# Tuning a nanobody against toxin RelG

The target, toxin RelG (possibly a single domain of it): MGLEHYKVKSLKSVVERDLPNLPKTIRLRIQKAIKERLTIDPINFGEPLHHNLRRLRVGEYRIIYRVNQLEQIVTITEIGHRCDIYKK

The starting nanobody: QVQLQESGGGLVQAGGSLRLSCAASGNINSNMWMGWYRQAPGKEREFVAGIYGDDTSYADSVKGRFTISRDNAKNTVYLQMNSLKPEDTAVYYCAAFNFDDLEFYWGQGTQVTVSS

Modelled complex:
């Protein structure tokens, strides 16, 4: 068998607002980053923040997420430009 | 690849109703979010309604008037629009997000025009 992959979930706001508001080329790069980094090794590819949040940098954009290692789930909580992404 | 085809748009008087349909075809699965957006001339595209499994959400401007539903056997999502107002006039776009390929898909849009 191959390596175990994380299942990806997200908050509603990510799917409803963050992803559709990205320029298409940026959205494709974000998709690739999630598939190639977060589903494979979300701990080592991203940086810790606080309260179990982590950050992955994709050019000028950031993916904020949390990891449930026991369930093998990555939950994306926000995607945005580095200038717009706030600690909520 | 997923293809989305909207239908059901048209001209309607204020207070009237329309039902939009969005049929999905291609490489689809049960792990898809689907939703509706709209864009009026000169304005930004805005979220209208979304559905994932049994979970639905609505923009505040349409709550109580619009209902999103899905027929999984037909891979079709519906937007029932009641009590239409002139400000609901827009091109309505179907959208889908497949959690397995992490790609956003858009339909071509269908025009809804609400006259006073």
């Amino acid at each position: 068998m191959g390596l175990e992959h994380y299942k990806v979930k997200s908050l509603k706001s990510v799917v409803e607002r963050d992803l559709p508001n990205l320029p298409k080329t940026i959205r494709l790069r974000i998709q690739k980053a999630i598939k190639e980094r977060l589903t494979i090794d979300p701990i080592n590819f991203g940086e810790p923040l606080h309260h179990n949040l982590r950050r992955l940098r994709v050019g000028e954009y950031r993916i904020i997420y949390r990891v449930n290692q026991l369930e093998q789930i990555v939950t994306i909580t926000e995607i945005g430009h580095r200038c717009d992404i706030y600690k909520k | 690849q997923v293809q989305l085809q909207e239908s059901g748009g048209g001209l309607v008087q204020a207070g009237g109703s329309l039902r939009l349909s969005c049929a999905a075809s291609g490489n689809i699965n049960s792990n898809m979010w689907m939703g509706w957006y709209r864009q009026a001339p000169g304005k930004e595209r805005e979220f209208v309604a979304g559905i994932y499994g049994d979970d639905t959400s609505y923009a505040d401007s349409v709550k109580g008037r619009f209902t999103i539903s899905r027929d999984n056997a037909k891979n079709t999502v519906y937007l029932q629009m009641n009590s239409l107002k002139p400000e609901d006039t827009a091109v309505y776009y179907c959208a889908a997000f497949n959690f397995d390929d992490l790609e956003f898909y858009w339909g071509q849009g269908t025009q809804v025009t609400v006259s006073s």

The site is mostly helical, with an adjoining strand. The binder's CDR3 loop covers the target's hydrophobic Val8, Val15, Leu19 and Ile34, CDR2 meets its charged Lys12 and Glu16, and the framework reaches its Glu16 and Pro20. Numbering is sequential along each chain and follows no antibody scheme.

All structures and binding effects here are computed, not measured. Each round mutates the reference, the best design so far.

## Round 1: Ser57→Ile, Asp101→Asn

Binder Ser57 hydrogen-bonds to target Glu16, and binder Asp101's backbone to target Gln31 and Lys35. What do isoleucine and asparagine do here?

Result: The variant comes out far behind in the prediction, with no reliable pose. Losing the serine hydroxyl may contribute.

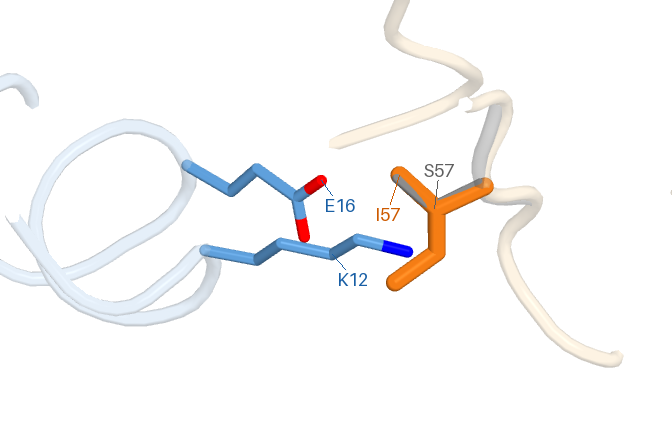
Ser57→Ile overlaid on the reference pose near Lys12 and Glu16, with the old side chain gray, the new orange and target residues blue. Only one of the repeated predictions is pictured each time, with dashes for its possible hydrogen bonds; the text follows the consensus of the predictions, so the two can differ.

## Round 2: Asp101→Arg, Glu103→Leu

In CDR3, Asp101 bonds to target Gln31 and Lys35, while Glu103 grazes that glutamine. What if arginine and leucine replace these acids?

Result: This is a poorer predicted binder. Its placement is uncertain, but added positive charge may suit this basic surface badly.

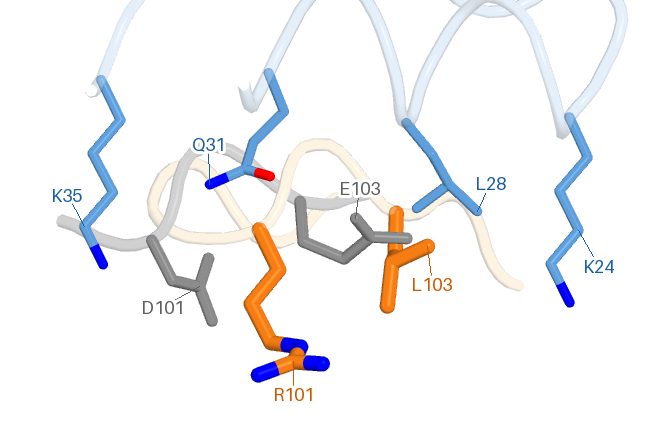
Asp101→Arg and Glu103→Leu near target Lys24, Gln31 and Lys35.

## Round 3: Phe99→Lys, Asp101→Gln

Binder Phe99 rests on target Lys9 and Val15. How does lysine fare there, with glutamine replacing the backbone-bonded Asp101?

Result: The pair is expected to reduce affinity. No clear pose emerges, though repulsion from target Lys9 is plausible.

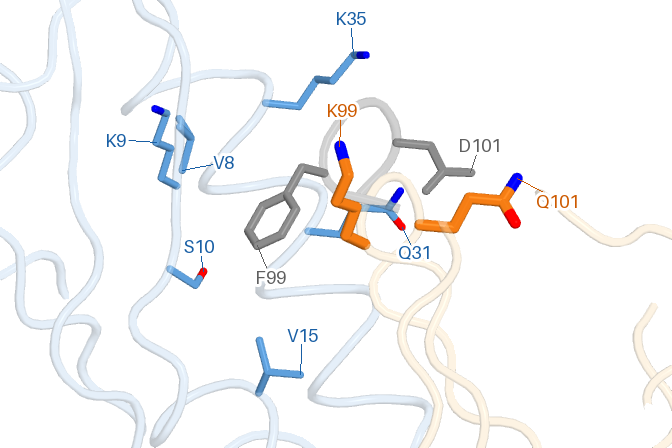
Phe99→Lys and Asp101→Gln near target Lys9, Val15 and Gln31.

## Round 4: Asp100→Glu, Asp101→Thr

Binder Asp100, unlike Asp101, has no steady target contact. What follows from lengthening it and making its neighbor threonine?

Result: The design comes out behind in the prediction, without a dependable pose. Every variant so far removes Asp101, so its charge or shape may matter, but none isolates it.

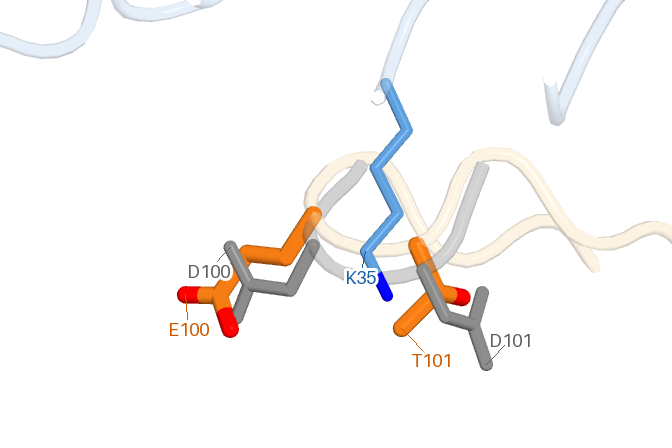
Asp100→Glu and Asp101→Thr near target Lys35.

## Round 5: Phe97→Leu, Phe104→Pro

Both binder rings cover target Val15 and Leu19, and Phe104 also reaches target Pro20 and Arg27. How do leucine and proline compare?

Result: Predicted binding is much poorer, and the pose is unresolved. Smaller side chains probably cover less of the patch, and proline may distort the loop.

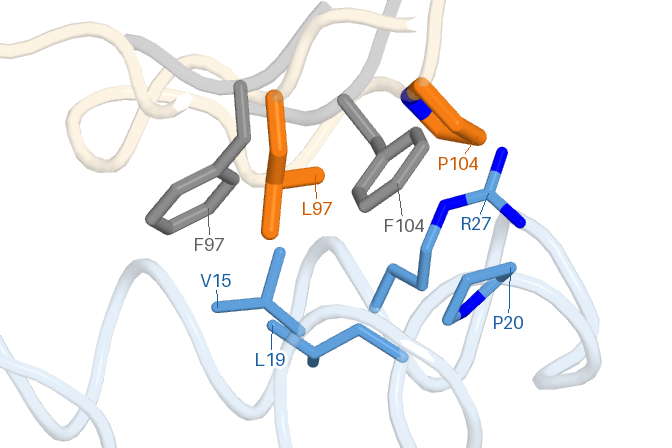
Phe97→Leu and Phe104→Pro near target Val15, Leu19, Pro20 and Arg27.

## Round 6: Leu102→Glu, Glu103→Ile

Binder Leu102 lies against target Val8, Ile34 and Lys35, while its neighbor Glu103 skims target Gln31. What if the hydrophobic and acidic positions trade places?

Result: The swap is expected to reduce affinity sharply. No trustworthy pose emerges, but burying a charge among hydrophobic residues is likely costly.

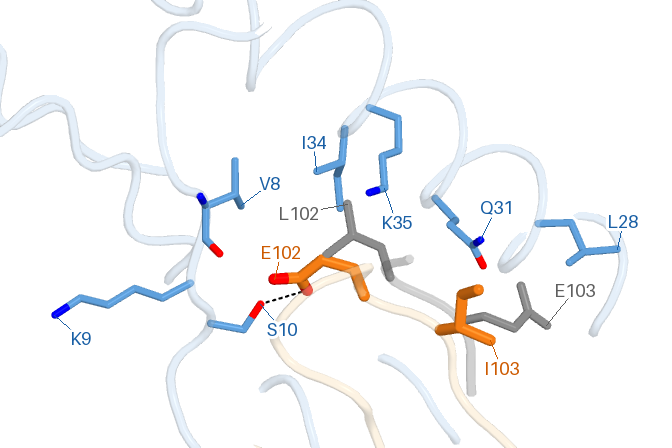
Leu102→Glu and Glu103→Ile near target Val8, Gln31, Ile34 and Lys35.

## Round 7: Phe97→His, Leu102→Thr

Binder Phe97 touches target Val15 and Leu19, and binder Leu102 the patch around target Ile34. Do histidine and threonine suit these spots?

Result: The prediction puts them far behind, with no settled pose. Both are probably too small or polar for these surfaces.

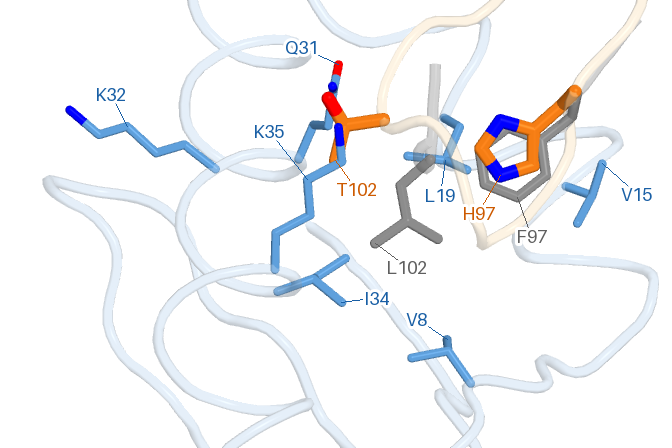
Phe97→His and Leu102→Thr overlaid on the reference pose near target Val15, Leu19 and Ile34.

## Round 8: Phe97→Tyr, Phe104→Val

Of the binder rings over target Val15 and Leu19, one gains a hydroxyl and the other becomes valine. How does binding respond?

Result: This is a much poorer predicted binder that cannot be placed reliably. As in round 5, losing the ring at 104 may contribute.

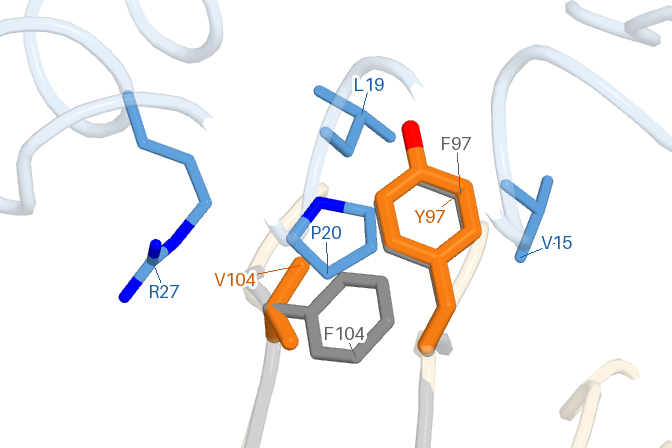
Phe97→Tyr and Phe104→Val overlaid on the reference pose near target Val15, Leu19 and Pro20.

## Round 9: Leu102→Phe, Phe104→Tyr

Binder Leu102 meets target Val8, Ile34 and Lys35, while binder Phe104 meets target Val15, Leu19, Pro20 and Arg27. What do phenylalanine and tyrosine change?

Result: The variant comes out far ahead in the prediction and becomes the reference. Tyr104 hydrogen-bonds to the backbone of target Val15 while keeping most of the old packing. Phe102 lies against target Leu19, Arg27 and Gln31, its backbone bonding to that arginine.

Elsewhere, the backbones of binder Thr56 and Asp100 gain bonds to target Lys12 and Gln31, respectively, while binder Asp101 loses its bond to target Lys35. A larger hydrophobic surface and a well-placed hydroxyl plausibly help, though neither mutation is tested alone.

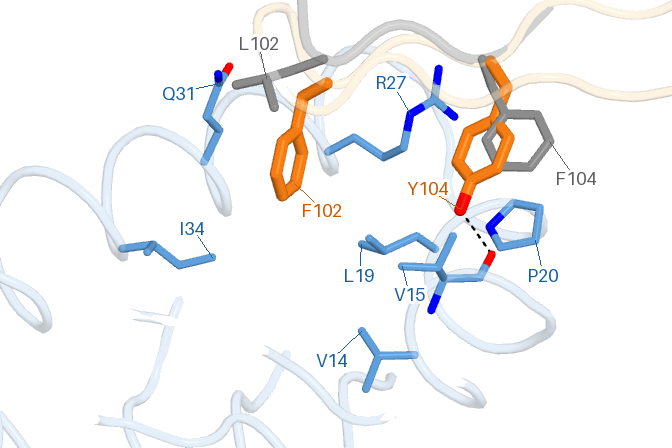
Leu102→Phe and Phe104→Tyr near target Val15, Leu19 and Arg27, with the old binder overlaid on the new pose.

## Round 10: Thr56→Gln, Tyr104→Met

Binder Thr56 bonds through its backbone to target Lys12, and binder Tyr104 to the backbone of target Val15. How do glutamine and methionine fare?

Result: They are expected to reduce affinity greatly. The pose shifts, both new residues only brush the target, and binder Phe102 leaves target Arg27. Flexible methionine probably cannot replace the anchoring ring and hydroxyl.

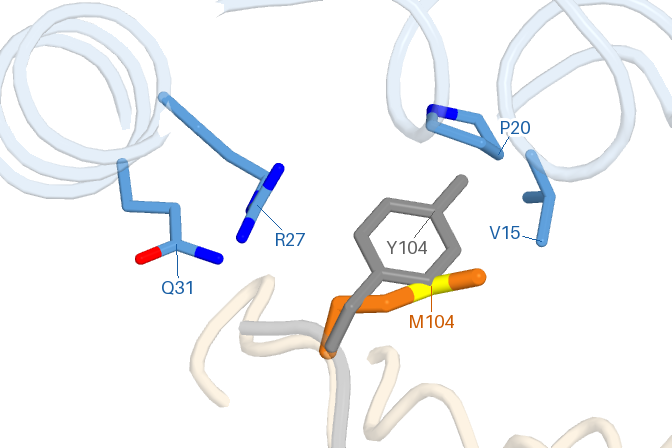
Tyr104→Met near target Val15, Pro20 and Arg27, with the old binder overlaid on the new pose.

## Round 11: Asp55→Ser, Phe97→Tyr

Binder Asp55 forms a salt bridge with target Lys12, and binder Phe97 covers target Val15 and Leu19. What happens with serine and tyrosine?

Result: The design falls far behind in the prediction. Tyr97 keeps the same partners, but Ser55 makes no steady contact and Phe102 loses its bond to target Arg27. The missing salt bridge and rearranged loop contacts may both matter.

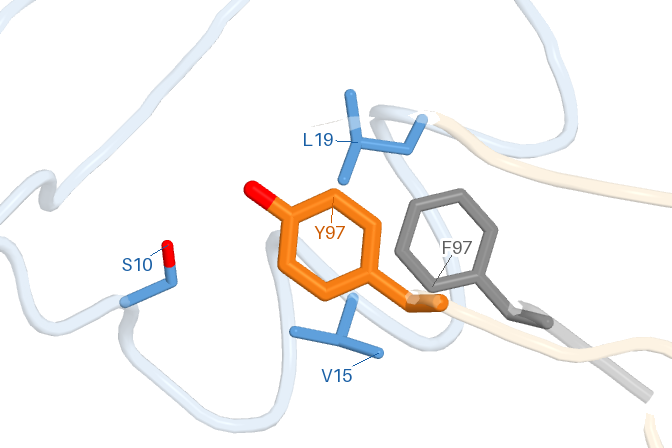
Phe97→Tyr near target Ser10, Val15 and Leu19.

## Round 12: Asp101→Glu, Phe102→Ser

Binder Asp101 now grazes target Leu28 and Gln31, while binder Phe102 presses on target Leu19, Arg27 and Gln31. What do glutamate and serine bring?

Result: They make a far poorer predicted binder with no credible pose. Since charge is preserved, the lost ring is the likelier cause.

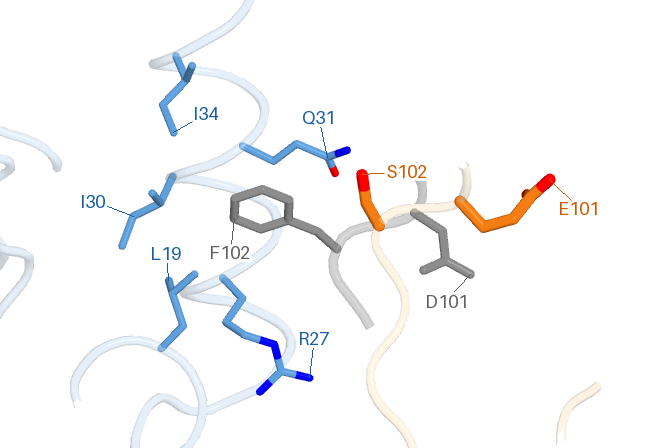
Asp101→Glu and Phe102→Ser overlaid on the reference pose near target Leu19, Arg27 and Gln31.

## Round 13: Thr56→Asp, Tyr104→Glu

Binder Thr56 contacts target Lys12, and binder Tyr104's partners include target Leu19 and Arg27. What if both become acids?

Result: Expected affinity drops steeply, and the placement is uncertain. Nearby positive charges probably cannot repay the loss of aromatic packing.

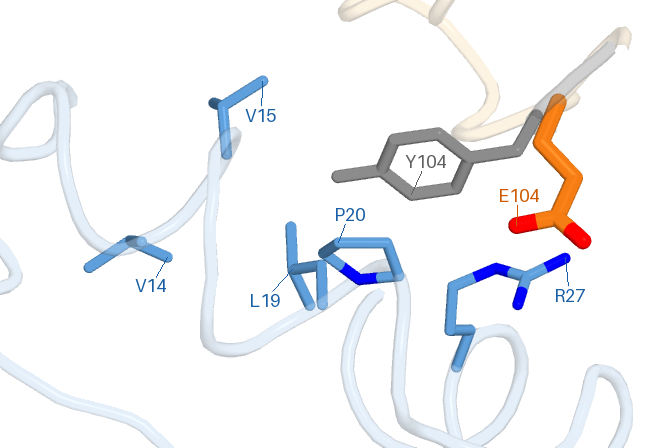
Tyr104→Glu overlaid on the reference pose near target Val15, Leu19 and Arg27.

## Round 14: Phe99→Tyr, Glu103→Gly

Binder Phe99 touches target Val15, and binder Glu103 now pairs with the charges of target Lys24 and Arg27. How do tyrosine and glycine compare?

Result: This is a better predicted binder and the new reference. Tyr99 lies along target Lys9 and hydrogen-bonds to target Ser10, while Gly103 merely brushes target Gln31. Binder Tyr37 and Arg45 regain contact with target Pro20. The new bond, or glycine's backbone freedom, may outweigh the lost salt bridges.

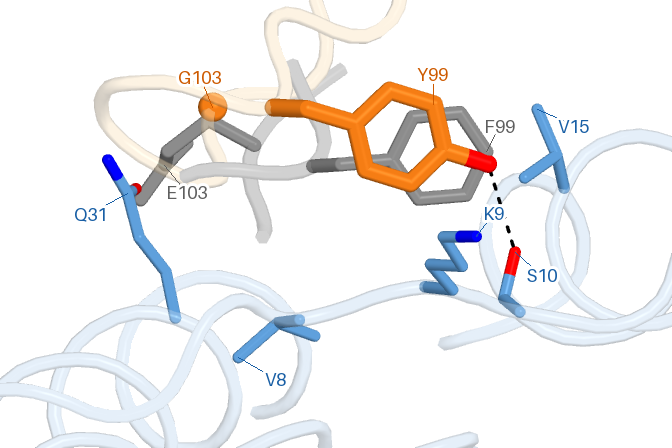
Phe99→Tyr and Glu103→Gly near target Lys9, Ser10 and Gln31, with the old binder overlaid on the new pose.

## Round 15: Ile28→Val, Asp54→Ser

Neither Ile28 in CDR1 nor Asp54 in CDR2 steadily touches the target. What do valine and serine change?

Result: Predicted binding is about the same, probably because neither new residue engages the target either. The reference stays.

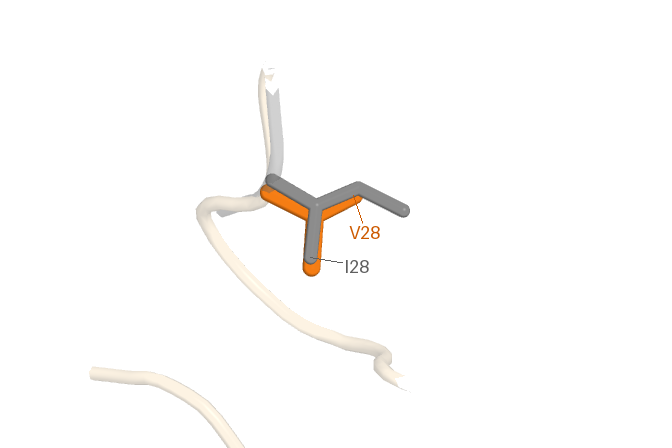
Ile28→Val, with no target residue close enough to draw.

## Round 16: Phe97→Val, Tyr104→Glu

Both binder rings rest on target Val15 and Leu19. How do valine and glutamate serve there?

Result: The variant lands far behind in the prediction and lacks a convincing pose. It probably uncovers the hydrophobic patch and puts a charge beside it.

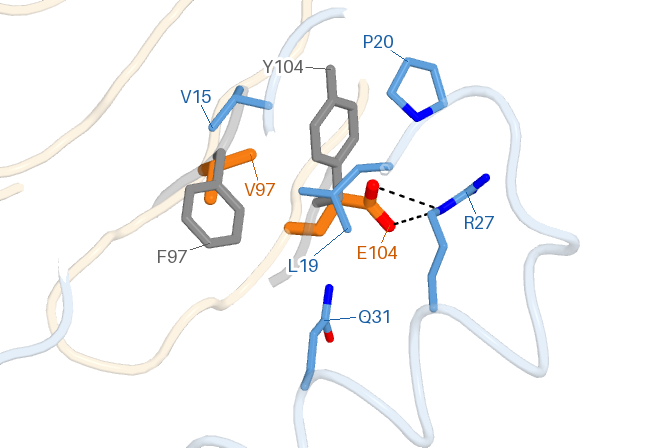
Phe97→Val and Tyr104→Glu near target Val15, Leu19 and Arg27.

## Round 17: Ser57→Asn, Tyr104→His

Binder Ser57 bonds to target Glu16, and binder Tyr104 to the backbone of target Val15. What happens with asparagine and histidine, also hydrogen-bond donors?

Result: The pair is expected to reduce affinity greatly. Asn57 keeps its bond, but His104 retains only target Pro20 and Arg27, and binder Tyr99 loses its bond to target Ser10. Histidine may be too short to reach the target backbone.

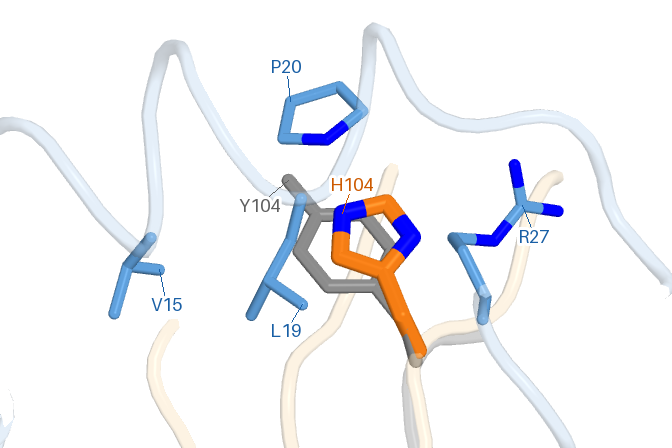
Tyr104→His near target Val15, Leu19, Pro20 and Arg27.

## Round 18: Asp55→Asn, Phe97→Leu

Binder Asp55 pairs with target Lys12, and binder Phe97 sits on target Val15 and Leu19. How do asparagine and leucine do?

Result: They come out behind in the prediction. Leu97 keeps the same partners, but neutral Asn55 disengages, and the binder's Trp33 and Tyr104 lose some packing. As in round 11, the broken salt bridge may contribute.

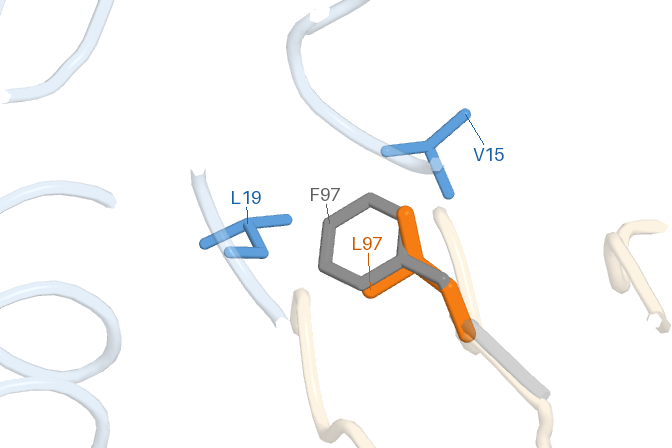
Phe97→Leu near target Val15 and Leu19.

## What RelG wants from a binder

The best design carries Phe99→Tyr, Leu102→Phe, Glu103→Gly and Phe104→Tyr. It is a far better predicted binder than the start, with a confidently modelled interface.

Its sequence: QVQLQESGGGLVQAGGSLRLSCAASGNINSNMWMGWYRQAPGKEREFVAGIYGDDTSYADSVKGRFTISRDNAKNTVYLQMNSLKPEDTAVYYCAAFNYDDFGYYWGQGTQVTVSS

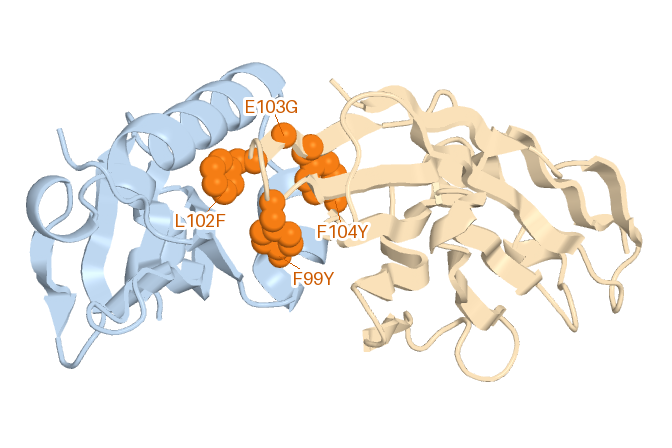
The final complex, with the target pale blue, the binder pale orange and mutated side chains as orange spheres.

The predictions favor an aromatic CDR3, although paired mutations leave individual contributions uncertain. Binder Phe97 and Tyr104 cover target Val15 and Leu19, with the tyrosine also bonding to the target backbone. Binder Phe102 ends up against target Val8, Gln31, Ile34, Lys35 and Thr39, and binder Tyr99 reaches target Ser10. Position 103 can do without a side chain.

Around this core, the predictions favor an acid at binder position 55 for target Lys12, a hydrogen-bond donor at 57 for target Glu16 and, tentatively, aspartate at 101. The binder's Trp33, Tyr37, Arg45, Phe47 and Trp106 also make contact but go untested. Above all, the predictions argue against small or charged replacements at 97, 102 and 104.